The target is an archaeal DUF424 family protein, or possibly one domain of it.

Target sequence: MISVKVYCKGANVLVAACDSELLGKKFIKGKLCLDIGSFYDGKKVNEKTFLEHLANATSANLVGEKTISTAVKAGFISKESVIKIQRIPYAIMVRV

Starting binder sequence: QEDYYDLKDRLAASGIKITDVEELKKRVKKMAKKIKKNYTKSLLNNFRGLVFLGLDAAEDEDDIKELNKIRKEIKDFVKKNQ

The two are predicted to dock like this:
Amino acid sequence: MISVKVYCKGANVLVAACDSELLGKKFIKGKLCLDIGSFYDGKKVNEKTFLEHLANATSANLVGEKTISTAVKAGFISKESVIKIQRIPYAIMVRV
Amino acid sequence: QEDYYDLKDRLAASGIKITDVEELKKRVKKMAKKIKKNYTKSLLNNFRGLVFLGLDAAEDEDDIKELNKIRKEIKDFVKKNQ
């Protein structure tokens, strides 16, 4: 399952998503820190529903192998933009 | 207009802290080359995200100048080739 939390402000729609099993975990490697807290803790959905949210987003913060691989396969994320923190992939996109 | 306005507050809340400016610059440069070679909106969206991360991490005026130079270069490239 993928945890999806949607933040709306005016025309801006941010999708914060992570693999649900990563919630509450923290990953640190040198100058990189990923604290997967309440910002990502939303509705637990399948890959199809996650992609529907992502398609409507003006920006996204995406964490975890399932979340990122799903977004890459669907063409939202170029794998060259993925940053790994202790083997956990992270990506950000800003549309428009 | 500046596109990062809302994202700064969201990044601060996100629990993501990336201070490796050299790695971020490397990824920004790689993505910029890719855009010039074969532009897609998806690549531009990812590039914009990486530039935002780089600017958030940068403390050195030279790094900030470099990132902004690349951002403007790609903005101009995209506008010219639309």

All structures and binding outcomes here come from computed predictions, and none has been measured.

The first trial makes the changes I18L/T19F/K69E. On the binder's short strand, I18 lies against target L32, I83 and Y90, and T19, just beyond it, hydrogen-bonds to the backbone of target K31. Binder K69, in helix 4, has no steady contact. Together the changes appear strongly detrimental to predicted binding, and the starting design remains the parent sequence. The variant has no reliable pose. Losing two β-branched residues, which suit an extended backbone, may unsettle the pairing with the target.

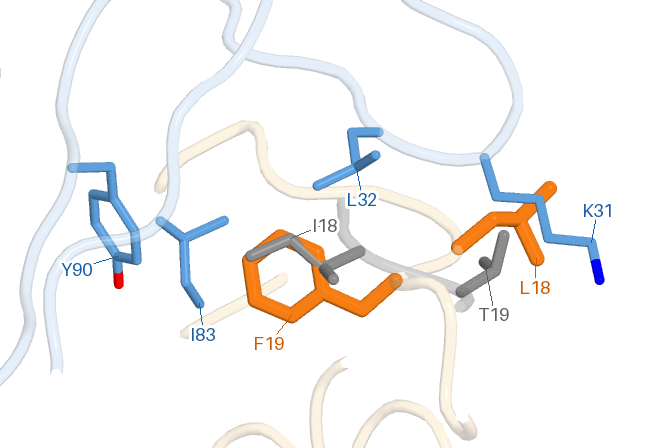
I18L and T19F, with the variant laid onto the earlier pose, show old side chains in gray, new ones in orange, and target K31, L32, I83 and Y90 in blue. Only one of the repeated predictions is pictured each time, with dashes for its possible hydrogen bonds; the text follows the consensus of the predictions, so the two can differ.

Next comes I16L/K34Y/F52W. Binder I16, on the strand, touches target L34 and Y90, binder K34 in helix 2 forms a salt bridge with target E80, and binder F52 in helix 3 has no steady partner. In this variant the predicted hold on the target is much weaker, and the changes are dropped. It cannot be placed with confidence. Tyrosine cannot supply the salt bridge, but altered strand packing or tryptophan's bulk could also be responsible.

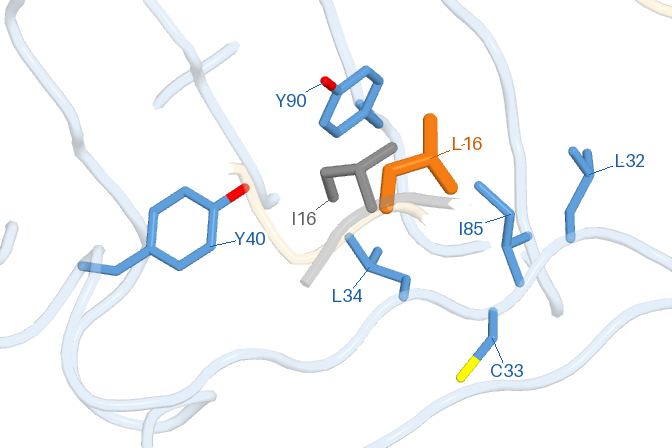
I16L is shown with target L32, C33, L34, Y40, I85 and Y90.

The third trial, D3A, replaces an aspartate early in helix 1 that makes no steady target contact. Predicted affinity is improved, and this variant becomes the parent sequence. The alanine only grazes target N12 and V96, too little to explain the gain.

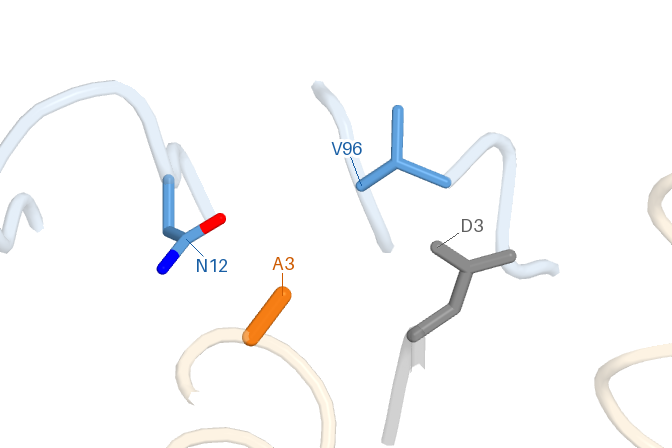
D3A is shown near target N12 and V96, with the old binder laid onto the new pose.

A12K alters another helix 1 residue with no lasting target contact. Carrying it, the binder is about level with the parent sequence in predicted binding, and A12 stays. The lysine finds no partner either, which suggests that this position lies outside the interface.

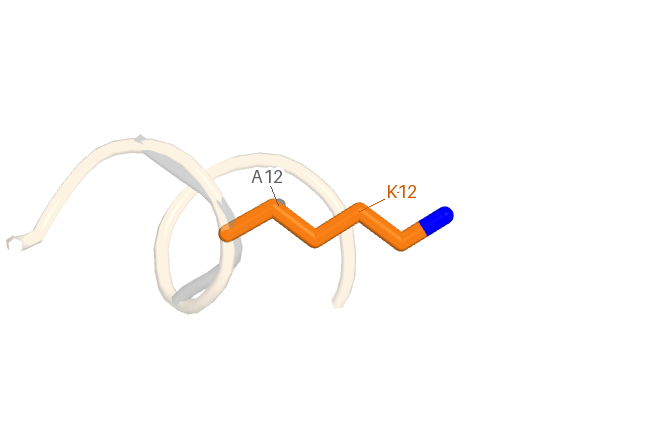
A12K is shown with no target residue close enough to draw.

In A13M/I18V, the old helix 1 alanine rests on target F39, and the strand isoleucine on target L32 and I83. The pair appears detrimental to predicted binding and is not kept. M13 still meets F39, but V18 scarcely reaches its partners. Binder R27 gains a hydrogen bond to target E80, while binder S14 and T19 lose theirs to target Y40 and K31. The shorter valine may underfill its hydrophobic site, or methionine may displace the neighboring backbone.

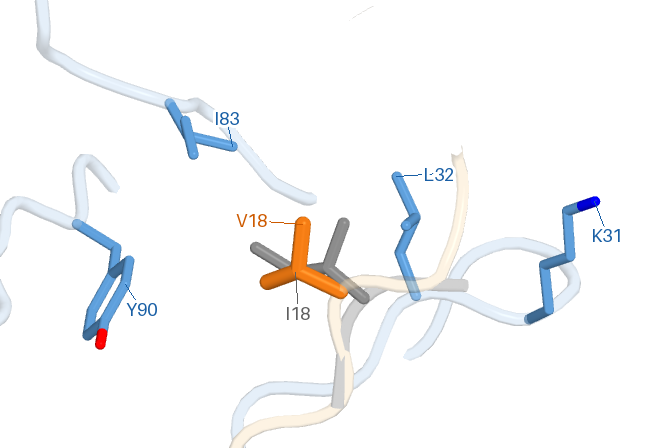
I18V is shown with target K31, L32, I83 and Y90.

The sixth trial is D6N/K34S. Binder D6, in helix 1, lies against target K9, and binder K34 pairs with target E80. The variant's modelled hold is weaker, so the parent sequence stands. Both new residues make only faint contact with those partners, and binder S42 and N46 lose hydrogen bonds to the backbone of target F76. Serine is short and uncharged, so the missing salt bridge is a plausible cause, though its effect cannot be separated from that of D6N.

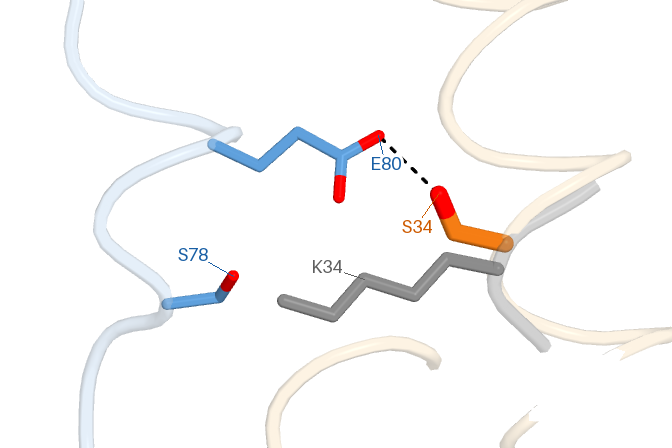
K34S is shown with target S78 and E80.

D6W/K41R again replaces the aspartate beside target K9, along with a helix 3 lysine that has no steady contact. Computed affinity is improved, and both changes enter the parent sequence. W6 spreads across target Y7, C8, K9, N12 and L14, while R41 has no regular partner and binder L7 loses touch with target V94. The broad indole ring probably buries surface that aspartate cannot cover, although the two changes are not tested apart.

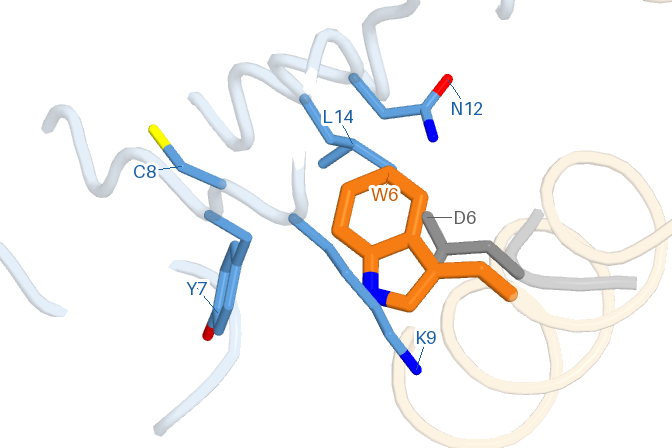
D6W is shown with target Y7, C8, K9, N12 and L14.

The eighth trial combines K17R/L43F/L53S. Binder K17 pairs backbone to backbone with target C33, and in helix 3, L43 brushes target S78 while L53 sits against target I92. With these changes the binder is predicted to be greatly impaired relative to the parent sequence, and they are discarded. No dependable pose emerges. Arginine can make the same backbone bond as lysine, so suspicion falls more on the polar serine at a hydrophobic contact, or on crowding by phenylalanine.

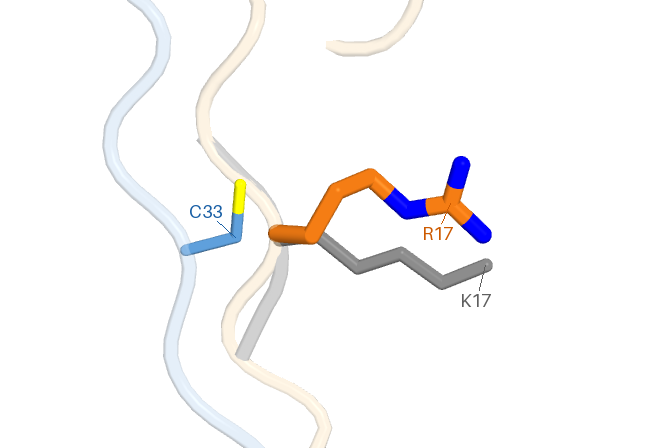
K17R is shown with target C33.

R10Y/L24F/N46H/L53V spans three helices. Binder R10 lies across target Y7, L14 and F39, L24 just reaches target I83, and L53 meets target I92. Binder N46 hydrogen-bonds to target S81 and the backbone of F76 and S78, and also touches I77. The set appears highly detrimental to predicted binding and is left behind. The variant's position on the target is uncertain. A histidine ring may fit poorly among those hydrogen bonds, but any of the four changes could contribute.

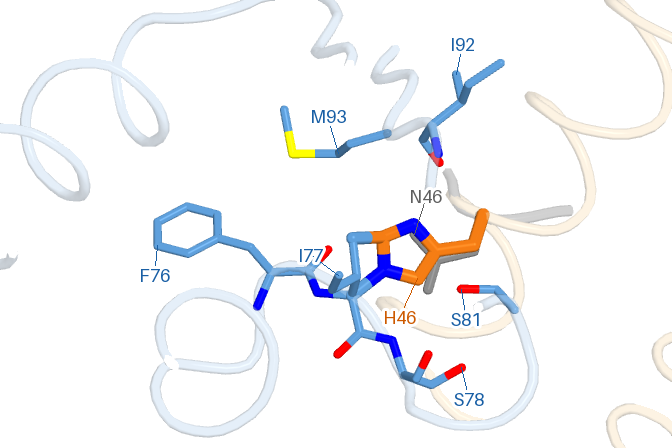
N46H is shown with target F76, I77, S78, S81, I92 and M93.

The tenth trial is W6D/F52Y. Binder W6 covers the patch around target Y7, K9 and L14, and binder F52 lightly touches target I92. The predicted hold is far weaker, and the parent sequence is retained. D6 only skims target N12, and Y52 has no steady contact. Binder L7 regains target V94, but binder R10 loses target Y7 and F39, and binder R48 loses target R95. Removing the indole likely loosens helix 1, though the earlier designs also had D6, so the added hydroxyl at position 52 may share the cost.

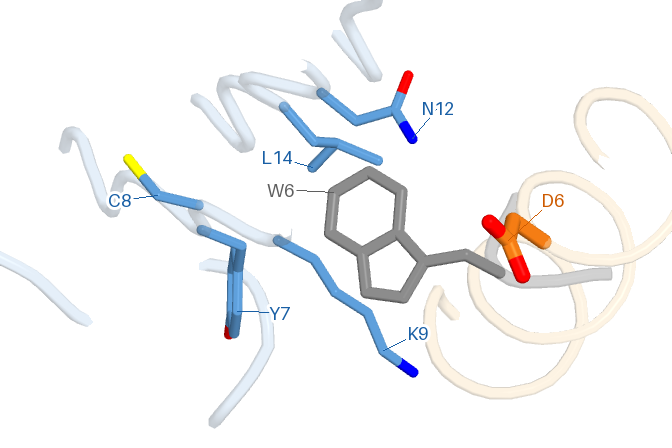
W6D is shown with target Y7, C8, K9, N12 and L14.

S42G removes a helix 3 side chain that hydrogen-bonds to the backbone of target G75 and F76. Expected affinity is severely compromised, and S42 stays. Glycine makes only glancing contact with the target loop from G75 to S78, and binder N46 loses its bond to target F76. New contacts from binder I18, L43 and N45 do not compensate. Glycine is flexible and has no side chain to fill the space, so it may weaken both the helix and its seat on the loop.

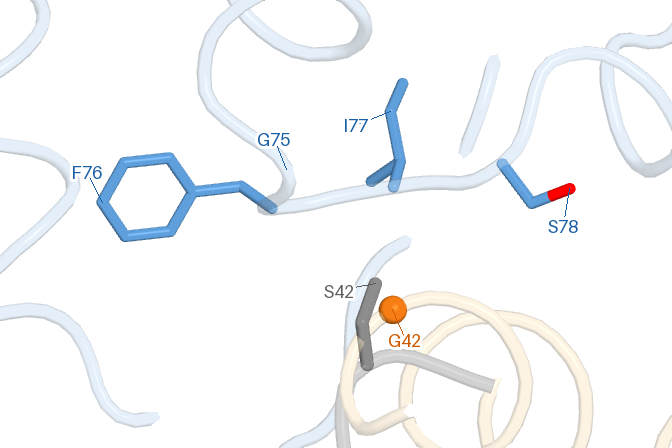
S42G is shown with target G75, F76, I77 and S78.

The twelfth trial is A3E/S42A/N46S. Binder A3 grazes target N12, while binder S42 and N46 hydrogen-bond to the target stretch from G75 to S81. Carrying these changes, the binder is predicted to bind better than the parent sequence, and all three go forward. E3 remains peripheral. A42 nestles against target G75 and I77, and S46 keeps hydrogen bonds to target S81 and the backbone of S78. Binder L7 and I18 also gain contacts with target V94 and Y90, respectively.

The hydroxyl at position 42 thus seems dispensable in this setting, where a methyl group offers packing and helix stability that glycine lacks. The smaller pair may let helix 3 settle against the loop, but no change is isolated.

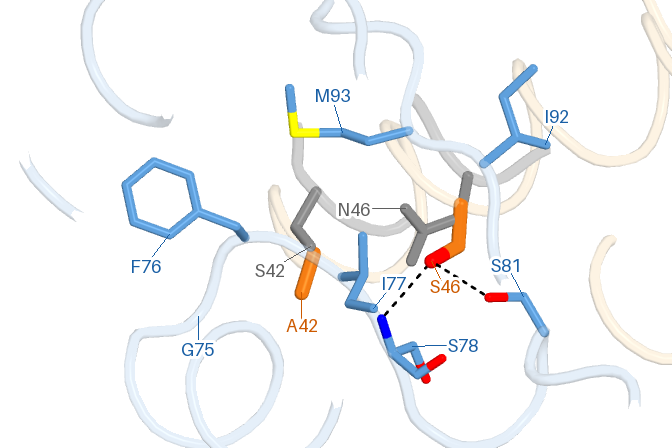
N46S and S42A are shown with target G75, F76, I77, S78, S81, I92 and M93.

L7I reshapes the helix 1 leucine that touches target V94. It appears inconsequential for predicted binding, so L7 stays. Isoleucine keeps the contact. Binder L11 and F52 gain contacts with target I92 and V94, while binder R27 and L43 lose theirs with target I83 and S78. Either hydrophobic shape seems adequate here.

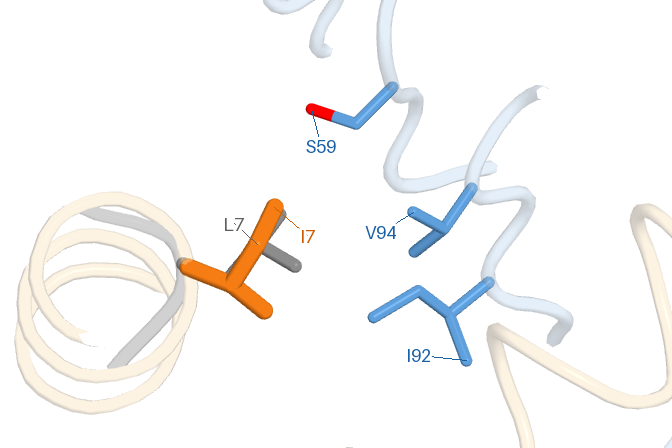
L7I is shown with target S59, I92 and V94.

The fourteenth trial is K8L/D9K/L11I/L24M. In helix 1, binder K8 and D9 have no steady contacts, and L11 lightly touches target N61 and Y90. In helix 2, L24 just reaches target I83. The modelled hold is stronger, and this variant becomes the parent sequence. Binder L8 and K9 still have no partners, but I11 now sits against target I92, and M24 against target I83. Binder L53 gains target Y90 as binder I18 loses it, and binder R27 loses target I83. Better filling around the target's isoleucines is a reasonable inference, though the credit belongs to the set.

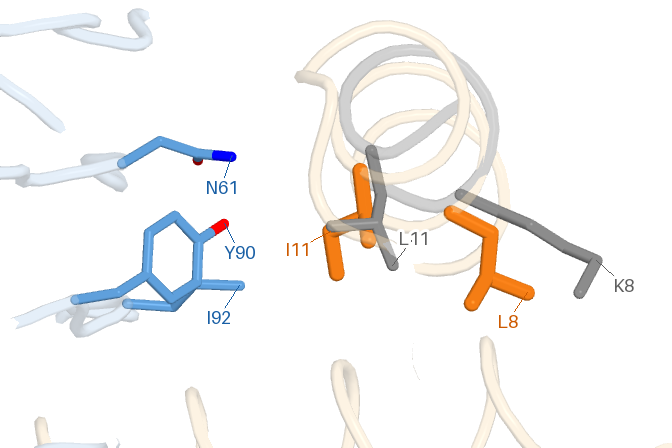
L11I and K8L are shown with target N61, Y90 and I92.

S14F/G15N/I18W alters the turn out of helix 1 and the strand that follows. Binder S14 touches target F39 and hydrogen-bonds to Y40, binder G15 makes a backbone bond with target D35, and binder I18 rests on target L32. Predicted affinity is heavily compromised, and the changes are dropped. W18 reaches target L32 and I83, but F14 and N15 only brush target D35 and C33, respectively. Binder I16 loses target L34, and binder T19 loses its backbone bond to target K31. The larger residues probably pull the strand pairing apart, perhaps because the turn needs glycine's freedom.

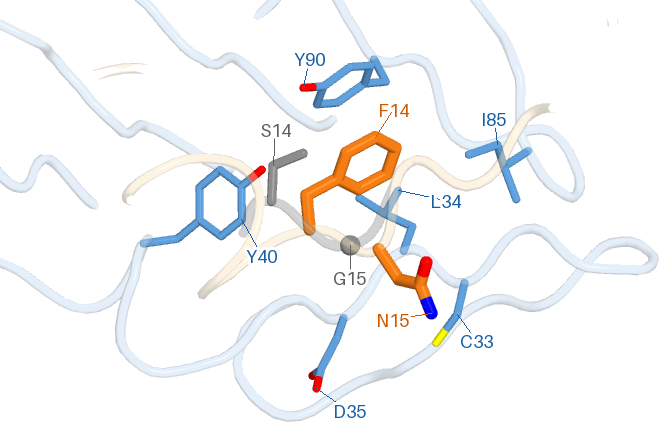
G15N and S14F are shown with target C33, L34, D35, Y40, I85 and Y90, with the old binder laid onto the new pose.

W6E/L7N replaces the binder tryptophan that spans target Y7, C8, K9, N12 and L14, and the leucine beside target V94. With this pair, the binder is impaired in predicted binding relative to the parent sequence, which stays in place. E6 retains only target K9 and N12, while N7 still touches V94. Binder K9 also comes close to target K9, a like charge. Lost hydrophobic coverage is the likely cost, consistent with the other small polar residues tried at position 6.

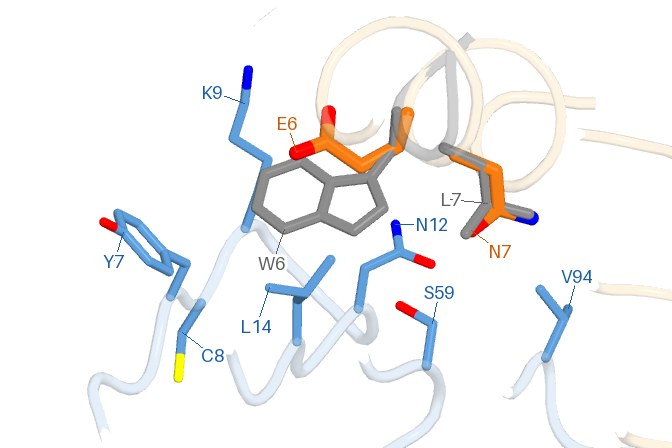
W6E and L7N are shown with target Y7, C8, K9, N12, L14, S59 and V94.

The best design overall is the one from the fourteenth trial, carrying D3E/D6W/K8L/D9K/L11I/L24M/K41R/S42A/N46S. Its modelled interface is confident, and it is predicted to bind far better than the starting design.

Final binder sequence: QEEYYWLLKRIAASGIKITDVEEMKKRVKKMAKKIKKNYTRALLNSFRGLVFLGLDAAEDEDDIKELNKIRKEIKDFVKKNQ

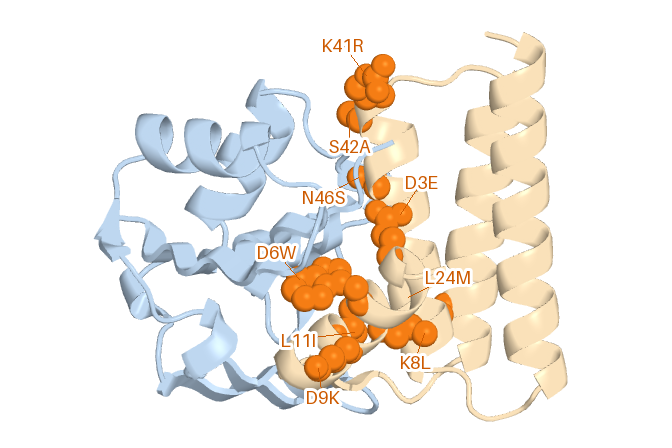
The final complex shows the target in pale blue and the binder in pale orange, with side chains that differ from the start as orange spheres.

For this target, the predictions favor a binder strand that pairs with the backbone from target K31 to D35, entered through a compact turn at binder S14 and G15 and carrying isoleucines at 16 and 18. On helix 1 they favor a broad aromatic at binder position 6, beside R10, to cover the patch around target Y7 and L14. Aliphatic side chains suit target V94, I92 and I83: leucine or isoleucine at binder position 7, isoleucine at 11, leucine at 53 and methionine at 24.

Against target G75 to S81, the favored binder residues are small, with alanine at 42 and a hydrogen-bonding serine at 46. Binder N45 and R48 hold the target's C-terminal end, though neither is varied, and binder K34 supplies a positive charge for target E80. The predictions argue most directly against glycine at 42. With less certainty, since these changes come in groups, they also disfavor bulk in the turn, replacing the strand isoleucines, small polar residues at 6, shorter side chains at 53, and giving up the salt bridge to target E80.